# Computed mutation series for a nanobody against a DUF2384 domain-containing protein

The target is a DUF2384 domain-containing protein from Deinococcus.

Target sequence: MNAHAHSQQPQAPRADLARILETEDYSLENIEAVALSLGGRQGADHFLNKRFPELGGRTPEEAVNDGDGEGVMYFLLRF

Starting nanobody, the binder, with residues numbered sequentially along the chain: QVQLQESGGGLVQPGGSLRLSCAASGTTSDLLALGWYRQAPGKERELVASILSSGLTEYAESVEGRFTISRDNVKNTLYLQMNSLKPEDTAMYYCRDILNNSWGQGTQVTVSS

Predicted structure:
């Protein structure tokens, strides 16, 4: 919970999430990046490791591998 | 389906401020990712700031600390508060519904002595 105190290091590029969403690249890597930004490591791990009825009982990784990455991203953004 | 309309641009002296508004209408229930972009003459359109439905914001390095993006979910309106304006901020400013790739018509901001 205190990781933000250490984020004062030299900056990462701003607007990375918008760039990810613009690309329409719904890979698991990009979904994880968005999840990390929304809920930190704990929130991202919770999302990525859970099976969701909204994903047909699949995990996000399974849904992405089936070609449903866009649906996973939209579901994540609605959290 | 979403329709976007910018307003609030104008001519301002360096160091001045402007507040841009973007009214969203039509199917607005899913405005999950909204952004302000700008395009100066001869340049490509670039992201200025974005805001997710969660409230998470991101800013271009060139505007960090001077500009503030916000949204009013009751009015379905996106705002850009622009402070400490510089001549290099001169551009046409556009709002965008990023996931639906919907753009407004733009509002001109000119920062000049």

All structures and outcomes described here, binding included, are predictions from a structure prediction model; no assay has measured any of them.

## Step 1: Ser50→Trp and Leu52→Ile

Both mutations fall in CDR2 and are made together on the starting design, which is the first reference. By the model, the double mutant is far less likely to bind, and the reference stays as it is. In the reference, Ser50 lies close to the target's Ala18 with little real contact, and Leu52 sits lightly among Leu17, Leu21, Leu38 and Leu77. With both changes in place, the model no longer settles on a trustworthy placement. Trp50 is much bulkier than serine and may not fit beside Ala18, though the pair is not separated.

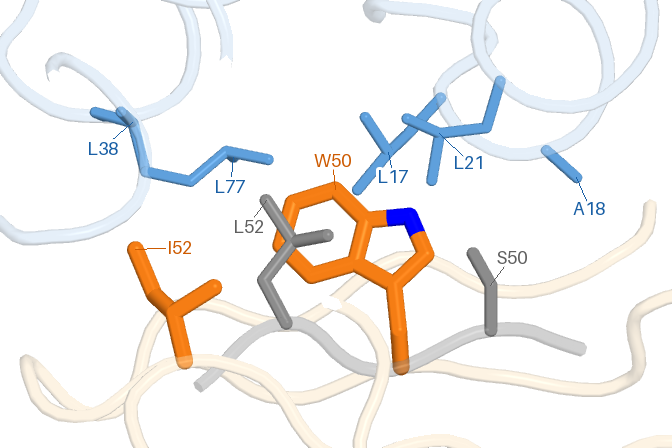
Close-up of Ser50→Trp and Leu52→Ile, with the old side chains in gray, the new ones in orange and target residues Leu17, Ala18, Leu21, Leu38 and Leu77 in blue. In every panel, a dashed line is a polar contact in that particular model; the discussion ignores those that don't recur across predictions.

## Step 2: Leu52→Glu and Ser53→Asn

These neighboring CDR2 mutations are tried on the same starting design. The pair is far inferior by the score and is not kept. Leu52 begins near four target leucines, at positions 17, 21, 38 and 77, while the side chain of Ser53 hydrogen-bonds to the backbone of Leu77. The mutant yields no dependable pose, so its new contacts cannot be read. A likely reason is that Glu52 brings a negative charge into a greasy, leucine-lined area. What Asn53 contributes remains unknown.

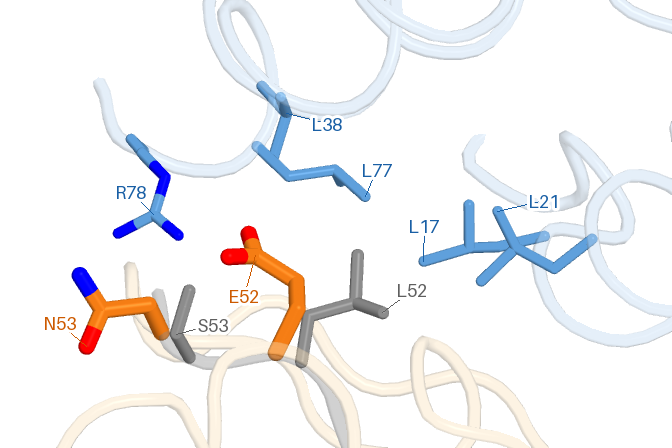
Close-up of Leu52→Glu and Ser53→Asn beside target residues Leu17, Leu21, Leu38, Leu77 and Arg78.

## Step 3: Leu56→Val and Ile98→Val

One mutation is in CDR2 and the other in CDR3, and each shortens a hydrophobic side chain. The model predicts much weaker binding, so the reference is unchanged. Before the change, Leu56 rests against the target's Leu17 and Ser37, and Ile98 against Leu21 and Glu22. Afterwards the complex has no pose worth interpreting. Valine is still hydrophobic but smaller, so lost reach at one or both positions may be to blame.

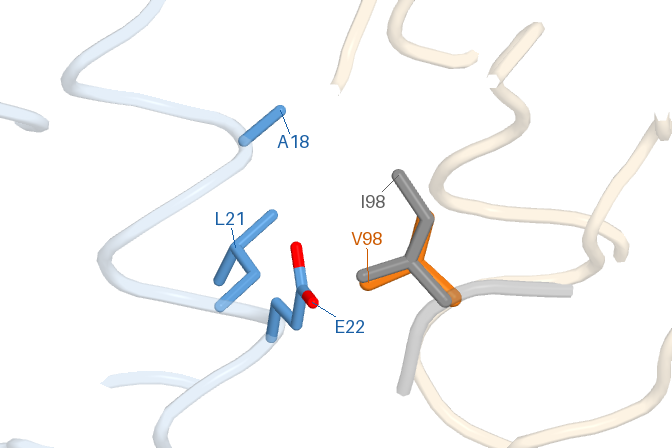
Close-up of Ile98→Val near target residues Ala18, Leu21 and Glu22.

## Step 4: Tyr59→Val and Leu99→Ser

Tyr59 is at the end of CDR2 and Leu99 is in CDR3. Together, the two mutations are predicted to diminish binding severely, and neither is carried forward. Tyr59 has only slight contact with Arg14 and Ala15 of the target, whereas Leu99 is packed against Leu21 and Tyr74. The model finds no reliable arrangement for the mutant. Serine is small and polar, so it probably cannot replace leucine's hydrophobic contact, although Val59 may also play a part.

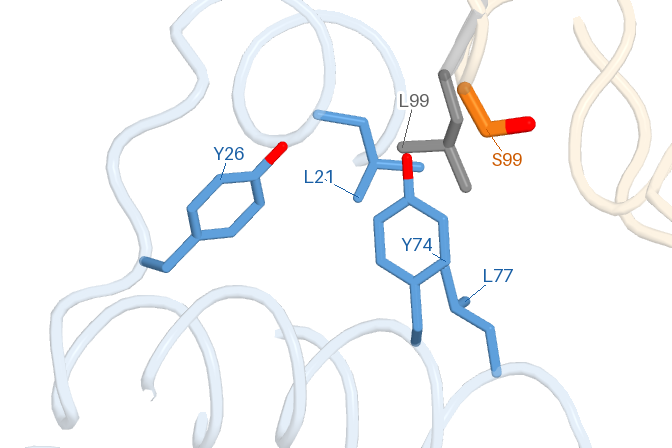
Close-up of Leu99→Ser, laid onto the earlier design's pose, with target residues Leu21, Tyr26, Tyr74 and Leu77.

## Step 5: Leu56→Asp and Glu58→Gln

Two CDR2 positions change at once, one gaining a negative charge and the other giving one up. The result is far less likely to bind, by the model, and the starting design remains the reference. There, Leu56 covers Leu17 and Ser37, while Glu58 packs on Ala15, Asp16 and Leu17 and its side chain hydrogen-bonds to the backbone of Asp16, Leu17 and Ala18. None of this can be traced in the mutant, whose pose is unreliable. Charged Asp56 is probably a poor partner for Leu17; the effect of Gln58 cannot be told apart.

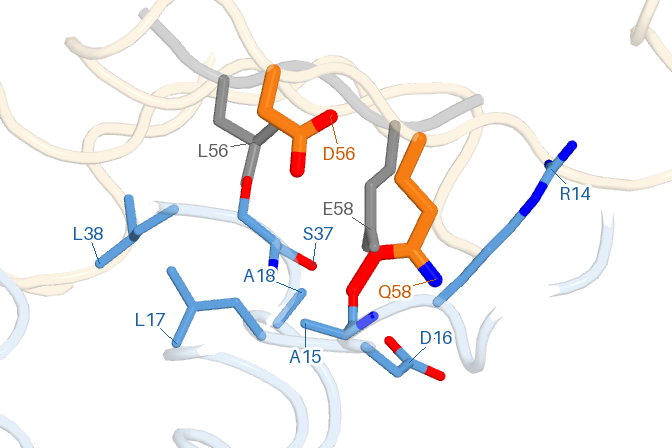
Close-up of Glu58→Gln and Leu56→Asp near target residues Arg14, Ala15, Asp16, Leu17, Ala18, Ser37 and Leu38.

## Step 6: Ser53→Gly and Ile98→Leu

Here a CDR2 serine loses its side chain and a CDR3 isoleucine becomes its isomer, leucine. The pair is inferior by the score, and the reference stands. Gly53 has no steady contact with the target, so the Ser53 hydrogen bond to the backbone of Leu77 is gone. Leu98 keeps Leu21 and adds Ala18, but lets go of Glu22. The binder's Leu52 and Leu99 both gain contact with Leu77. That extra packing evidently does not compensate, perhaps because glycine has no side chain with which to restore the lost bond.

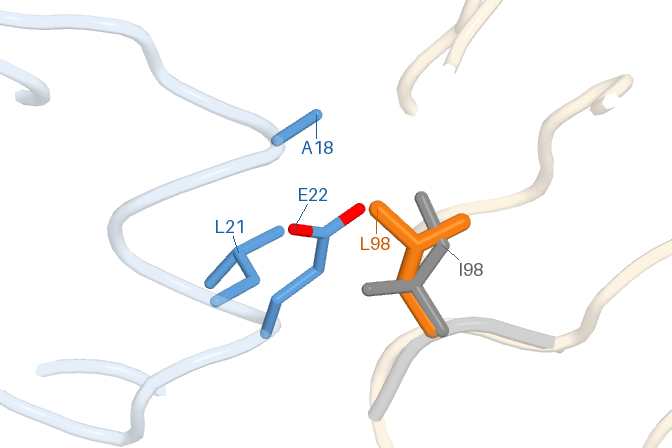
Close-up of Ile98→Leu with target residues Ala18, Leu21 and Glu22.

## Step 7: Ala33→Val and Leu56→Arg

Ala33 belongs to CDR1 and Leu56 to CDR2. The model expects this pair to bind far more weakly, and it is set aside. Val33 does turn a faint contact with Leu21 into real packing, and the side chain of Arg56 hydrogen-bonds to the backbone of Ser37 and Leu38 while lying against Leu38. However, Leu56's contact with Leu17 disappears, as do the Ser53 bond to Leu77 and Ile98's packing on Leu21 and Glu22. Binder Leu99 gains Leu77. New polar bonds seem a poor exchange for the lost contacts, though the blame cannot be divided.

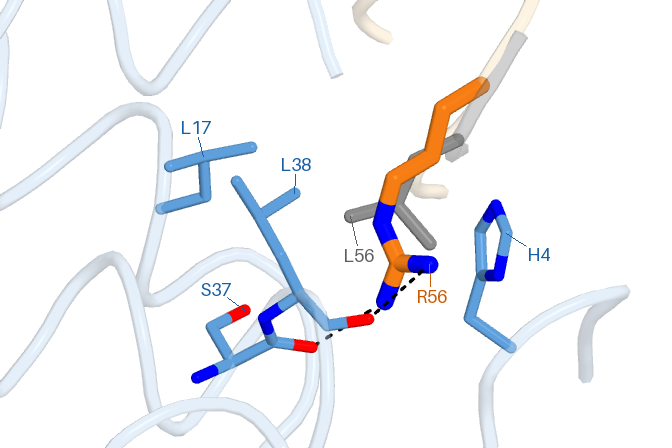
Close-up of Leu56→Arg beside target residues His4, Leu17, Ser37 and Leu38.

## Step 8: Leu52→Ile and Leu99→Tyr

CDR2 receives a branched side chain and CDR3 an aromatic one. This version is predicted to bind more weakly, so the starting design is still the reference. Ile52 packs on Leu17 and Leu77, firmer contact than Leu52 has. Tyr99 holds on to Tyr74 and picks up Leu77, but no longer packs on Leu21, and Ile98 loses Glu22. Tyrosine's polar hydroxyl may suit this largely hydrophobic patch less well, but the contacts alone do not settle the matter.

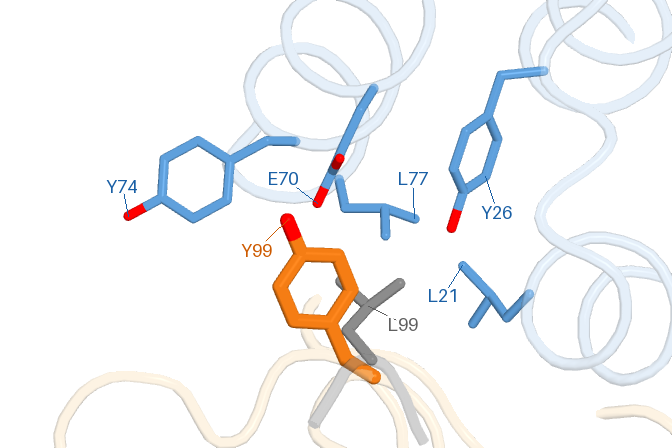
Close-up of Leu99→Tyr near target residues Leu21, Tyr26, Glu70, Tyr74 and Leu77.

## Step 9: Leu32→Phe and Leu56→Val

A CDR1 leucine becomes aromatic while the CDR2 leucine is shortened. The combination is far inferior by the score and goes no further. In the reference, Leu32 packs on Tyr74, Leu77 and Arg78, and Leu56 on Leu17 and Ser37. The mutant has no pose firm enough to show what replaces them. Phe32 stays hydrophobic but is larger, so a poor fit in size, at either position, is one possible reading.

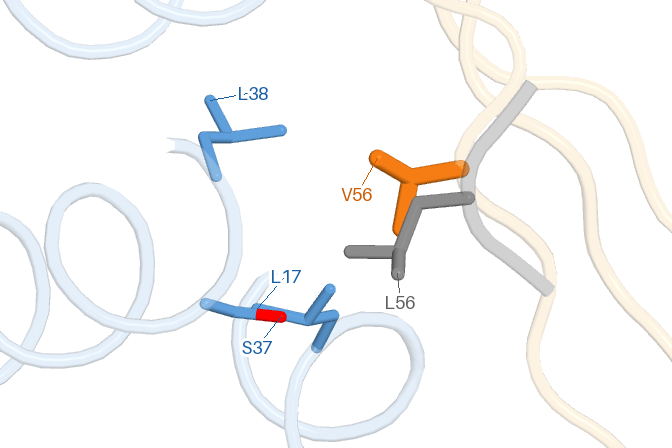
Close-up of Leu56→Val beside target residues Leu17, Ser37 and Leu38.

## Step 10: Leu56→Val and Ile98→Trp

Valine is placed at CDR2 position 56 again, now with a tryptophan at CDR3 position 98. Binding is predicted to drop sharply, and the reference does not move. Leu56 has been touching Leu17 and Ser37, and Ile98 has been touching Leu21 and Glu22; the model cannot place the mutant well enough to show either region. Trp98 is far larger than isoleucine and may crowd the surface there, but Val56 is an equally open suspect.

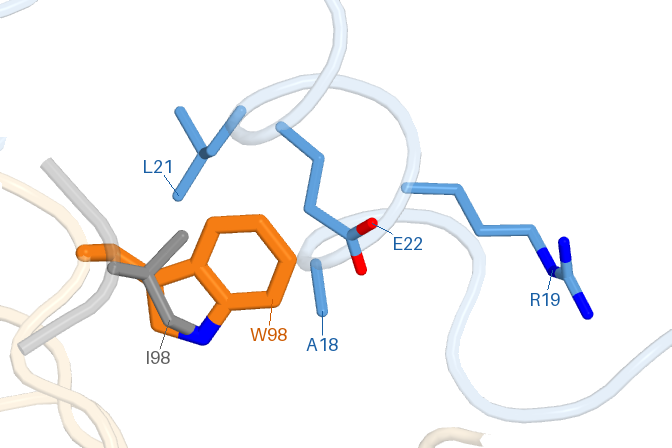
Close-up of Ile98→Trp, laid onto the earlier design's pose, with target residues Ala18, Arg19, Leu21 and Glu22.

## Step 11: Asp30→Asn and Ser53→Arg

Asp30 in CDR1 loses its charge, and Ser53 in CDR2 becomes a long, positively charged side chain. The double mutant is more likely to bind, by the model, and becomes the new reference, carrying both mutations. The contacts do not explain why. Asp30's salt bridge with the target's Arg78 is lost, leaving Asn30 only lightly touching that residue. Arg53 gives up the serine's bond to Leu77 and places a like charge close to Arg78. Ile98 also loses Glu22, while Leu52 now packs on Leu77. The two mutations are never tested apart, so the credit stays shared.

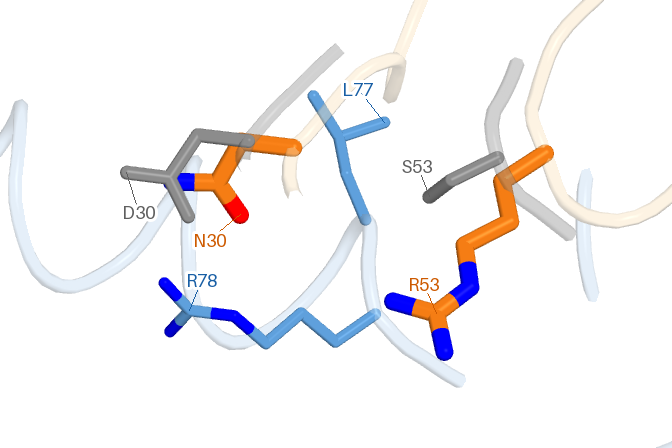
Close-up of Ser53→Arg and Asp30→Asn near target residues Leu77 and Arg78.

## Step 12: Leu56→Glu and Leu99→Gly

On the new reference, a CDR2 leucine becomes acidic and a CDR3 leucine loses its side chain. The outcome is a far lower predicted likelihood of binding, and both mutations are dropped. Leu56 packs here on Leu17, Ser37 and Leu38, and Leu99 on Leu21 and Tyr74. No trustworthy pose survives the change. Both mutations remove hydrophobic surface, which is the probable cause, with no way to apportion it.

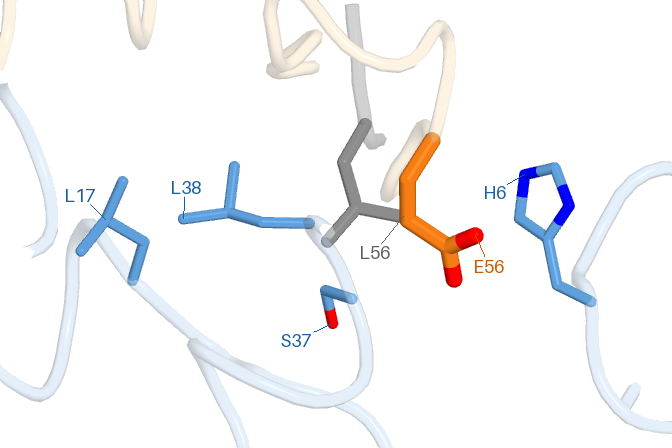
Close-up of Leu56→Glu beside target residues His6, Leu17, Ser37 and Leu38.

## Step 13: Leu52→Val and Ser54→Gly

Two nearby CDR2 residues become smaller. Despite a readable pose, the pair is predicted to bind much more weakly, and the step 11 design remains the reference. Val52 keeps Leu77 and adds Leu17. Ser54 only grazes Leu38 and Phe79, while Gly54 forms a backbone-to-backbone hydrogen bond with Leu77. Farther away, framework Tyr37 loses its packing on Glu22 and Leu47 its packing on Ala15. Those losses may contribute, but they hardly account for so large a fall.

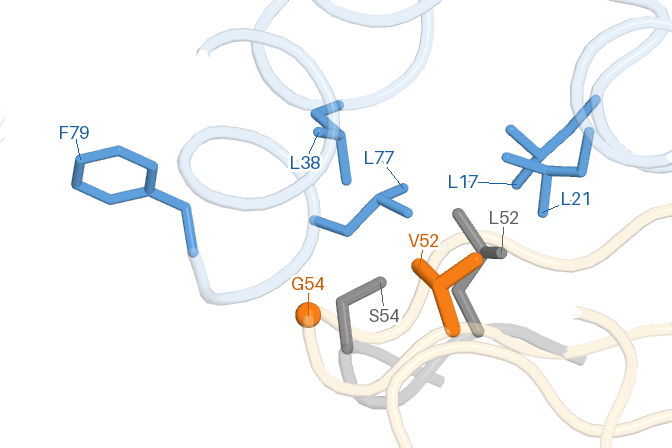
Close-up of Leu52→Val and Ser54→Gly with target residues Leu17, Leu21, Leu38, Leu77 and Phe79.

## Step 14: Leu56→Met and Tyr59→Trp

Both CDR2 mutations keep the general character of the side chain, hydrophobic at 56 and aromatic at 59. The design is nonetheless inferior by the score, and the reference is retained. Met56 reproduces leucine's contacts with Leu17, Ser37 and Leu38. Trp59 moves from Tyr59's slight touch on Arg14 to packing on Gln9 and Pro10. Nothing in these contacts explains the decline.

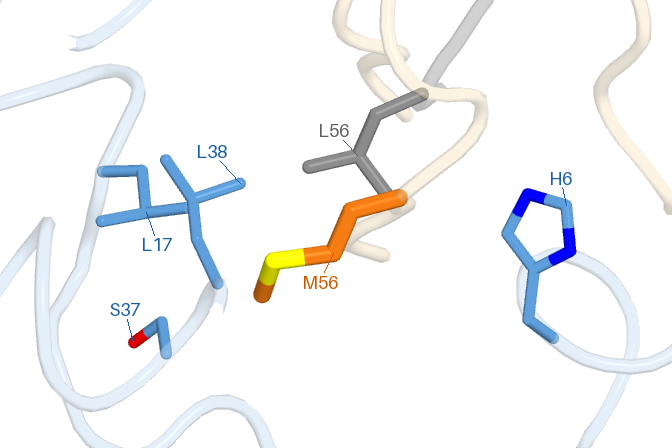
Close-up of Leu56→Met near target residues His6, Leu17, Ser37 and Leu38.

## Step 15: Tyr59→Ile and Leu99→Trp

An aromatic residue leaves the end of CDR2 and another enters CDR3. The model predicts tighter binding, and this design, with both mutations, replaces the reference. Ile59 makes no steady contact with the target. Trp99 keeps Leu21 and Tyr74 and extends to Tyr26, Glu70, Met73 and Leu77. Asn30 now packs on Tyr74 and hydrogen-bonds to both Tyr74 and Arg78. The large aromatic surface of Trp99 is the likelier source of the gain, but Ile59 is not tested without it.

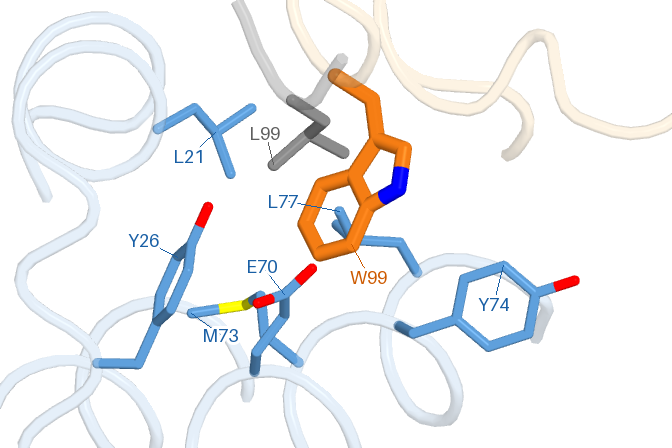
Close-up of Leu99→Trp among target residues Leu21, Tyr26, Glu70, Met73, Tyr74 and Leu77.

## Step 16: Arg53→Ala and Leu56→Ile

Both CDR2 mutations are made on the step 15 design. They are predicted to diminish binding greatly, and the reference keeps Arg53 and Leu56. The Arg53 side chain hydrogen-bonds to the backbone of Arg78, despite the like charges nearby; Ala53 has no steady contact. Ile56 holds Leu38 but loses Ser37, and Asn30 loses its contacts with Tyr74 and Arg78. Alanine cannot make the arginine's side-chain bond, which may explain part of the loss.

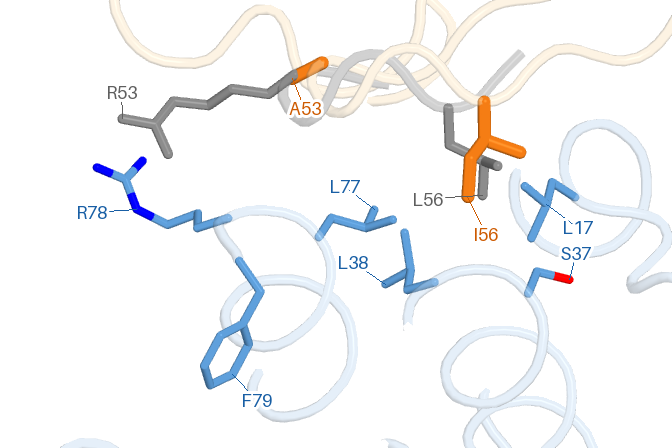
Close-up of Leu56→Ile and Arg53→Ala near target residues Leu17, Ser37, Leu38, Leu77, Arg78 and Phe79.

## Step 17: Leu32→Gln and Trp99→Ser

A CDR1 leucine and the CDR3 tryptophan are both exchanged for polar residues. By the model, this version is far less likely to bind, and the reference is kept. Leu32 packs on Tyr74, Leu77 and Arg78, next to the broad patch that Trp99 covers from Leu21 to Leu77. The mutant has no dependable pose. Losing hydrophobic surface at two adjoining places is the probable reason, though the shares are unknown.

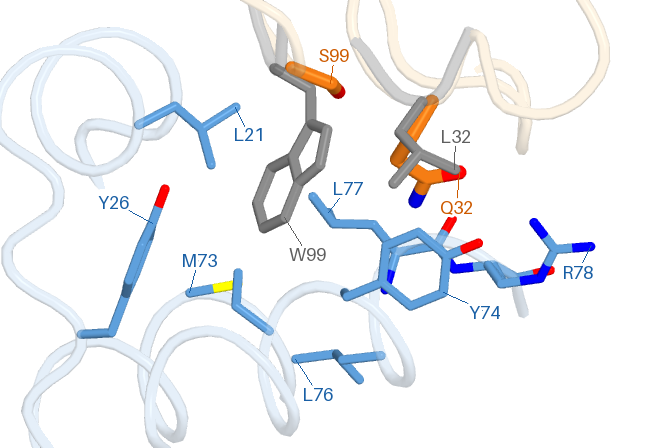
Close-up of Trp99→Ser and Leu32→Gln, laid onto the earlier design's pose, with target residues Leu21, Tyr26, Met73, Tyr74, Leu76, Leu77 and Arg78.

## Overall best design

The step 15 design is the best by the score, and it is predicted to bind more tightly than the starting nanobody. It carries Asp30→Asn, Ser53→Arg, Tyr59→Ile and Leu99→Trp.

Final nanobody sequence: QVQLQESGGGLVQPGGSLRLSCAASGTTSNLLALGWYRQAPGKERELVASILRSGLTEIAESVEGRFTISRDNVKNTLYLQMNSLKPEDTAMYYCRDIWNNSWGQGTQVTVSS

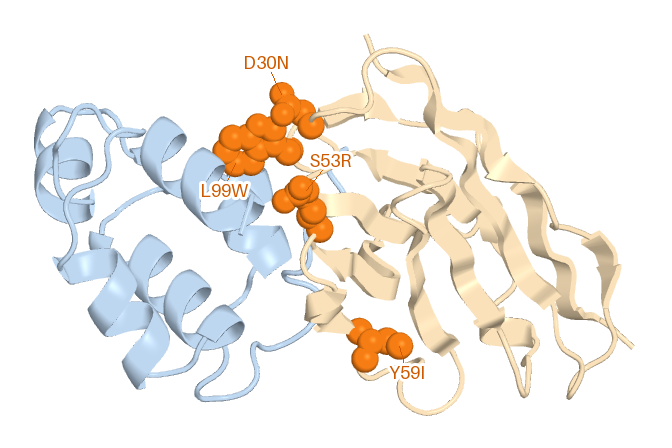
The whole final complex, with the target in pale blue, the binder in pale orange and the side chains that differ from the start as orange spheres.

## What this target wants from a binder

The predictions favor a hydrophobic core facing the target's Leu17, Leu21, Tyr74 and Leu77, framed by a few polar contacts. At binder position 99, a large aromatic side chain looks best: tryptophan is in the superior design, while serine, glycine and tyrosine all appear in inferior ones. Position 32 favors leucine over phenylalanine or glutamine, and position 98 favors isoleucine over valine, leucine or tryptophan, although each alternative is tested only with a partner.

Leucine is also the safest choice at position 56, where valine, isoleucine, methionine, aspartate, glutamate and arginine all occur in losing pairs. Methionine keeps the same contacts and still loses, so contact alone is not a sufficient guide. At position 52, leucine is likewise favored over isoleucine, valine and glutamate.

Around Arg78, the predictions favor Asn30 with Arg53, which reach Tyr74 and Arg78 once Trp99 is present; a salt bridge from Asp30 is not essential. Glu58, bonded to the backbone near Leu17, is best left alone, since its one replacement, glutamine, falls in a losing pair. Arg96, in a salt bridge with the target's Glu22, and Tyr37, hydrogen-bonded to it, are never varied, so keeping them is a precaution. Position 59 seems to need no contact: isoleucine there accompanies a gain, but valine and tryptophan accompany losses. What to avoid, above all, is placing acidic side chains at 52 or 56, or small or polar ones at 99.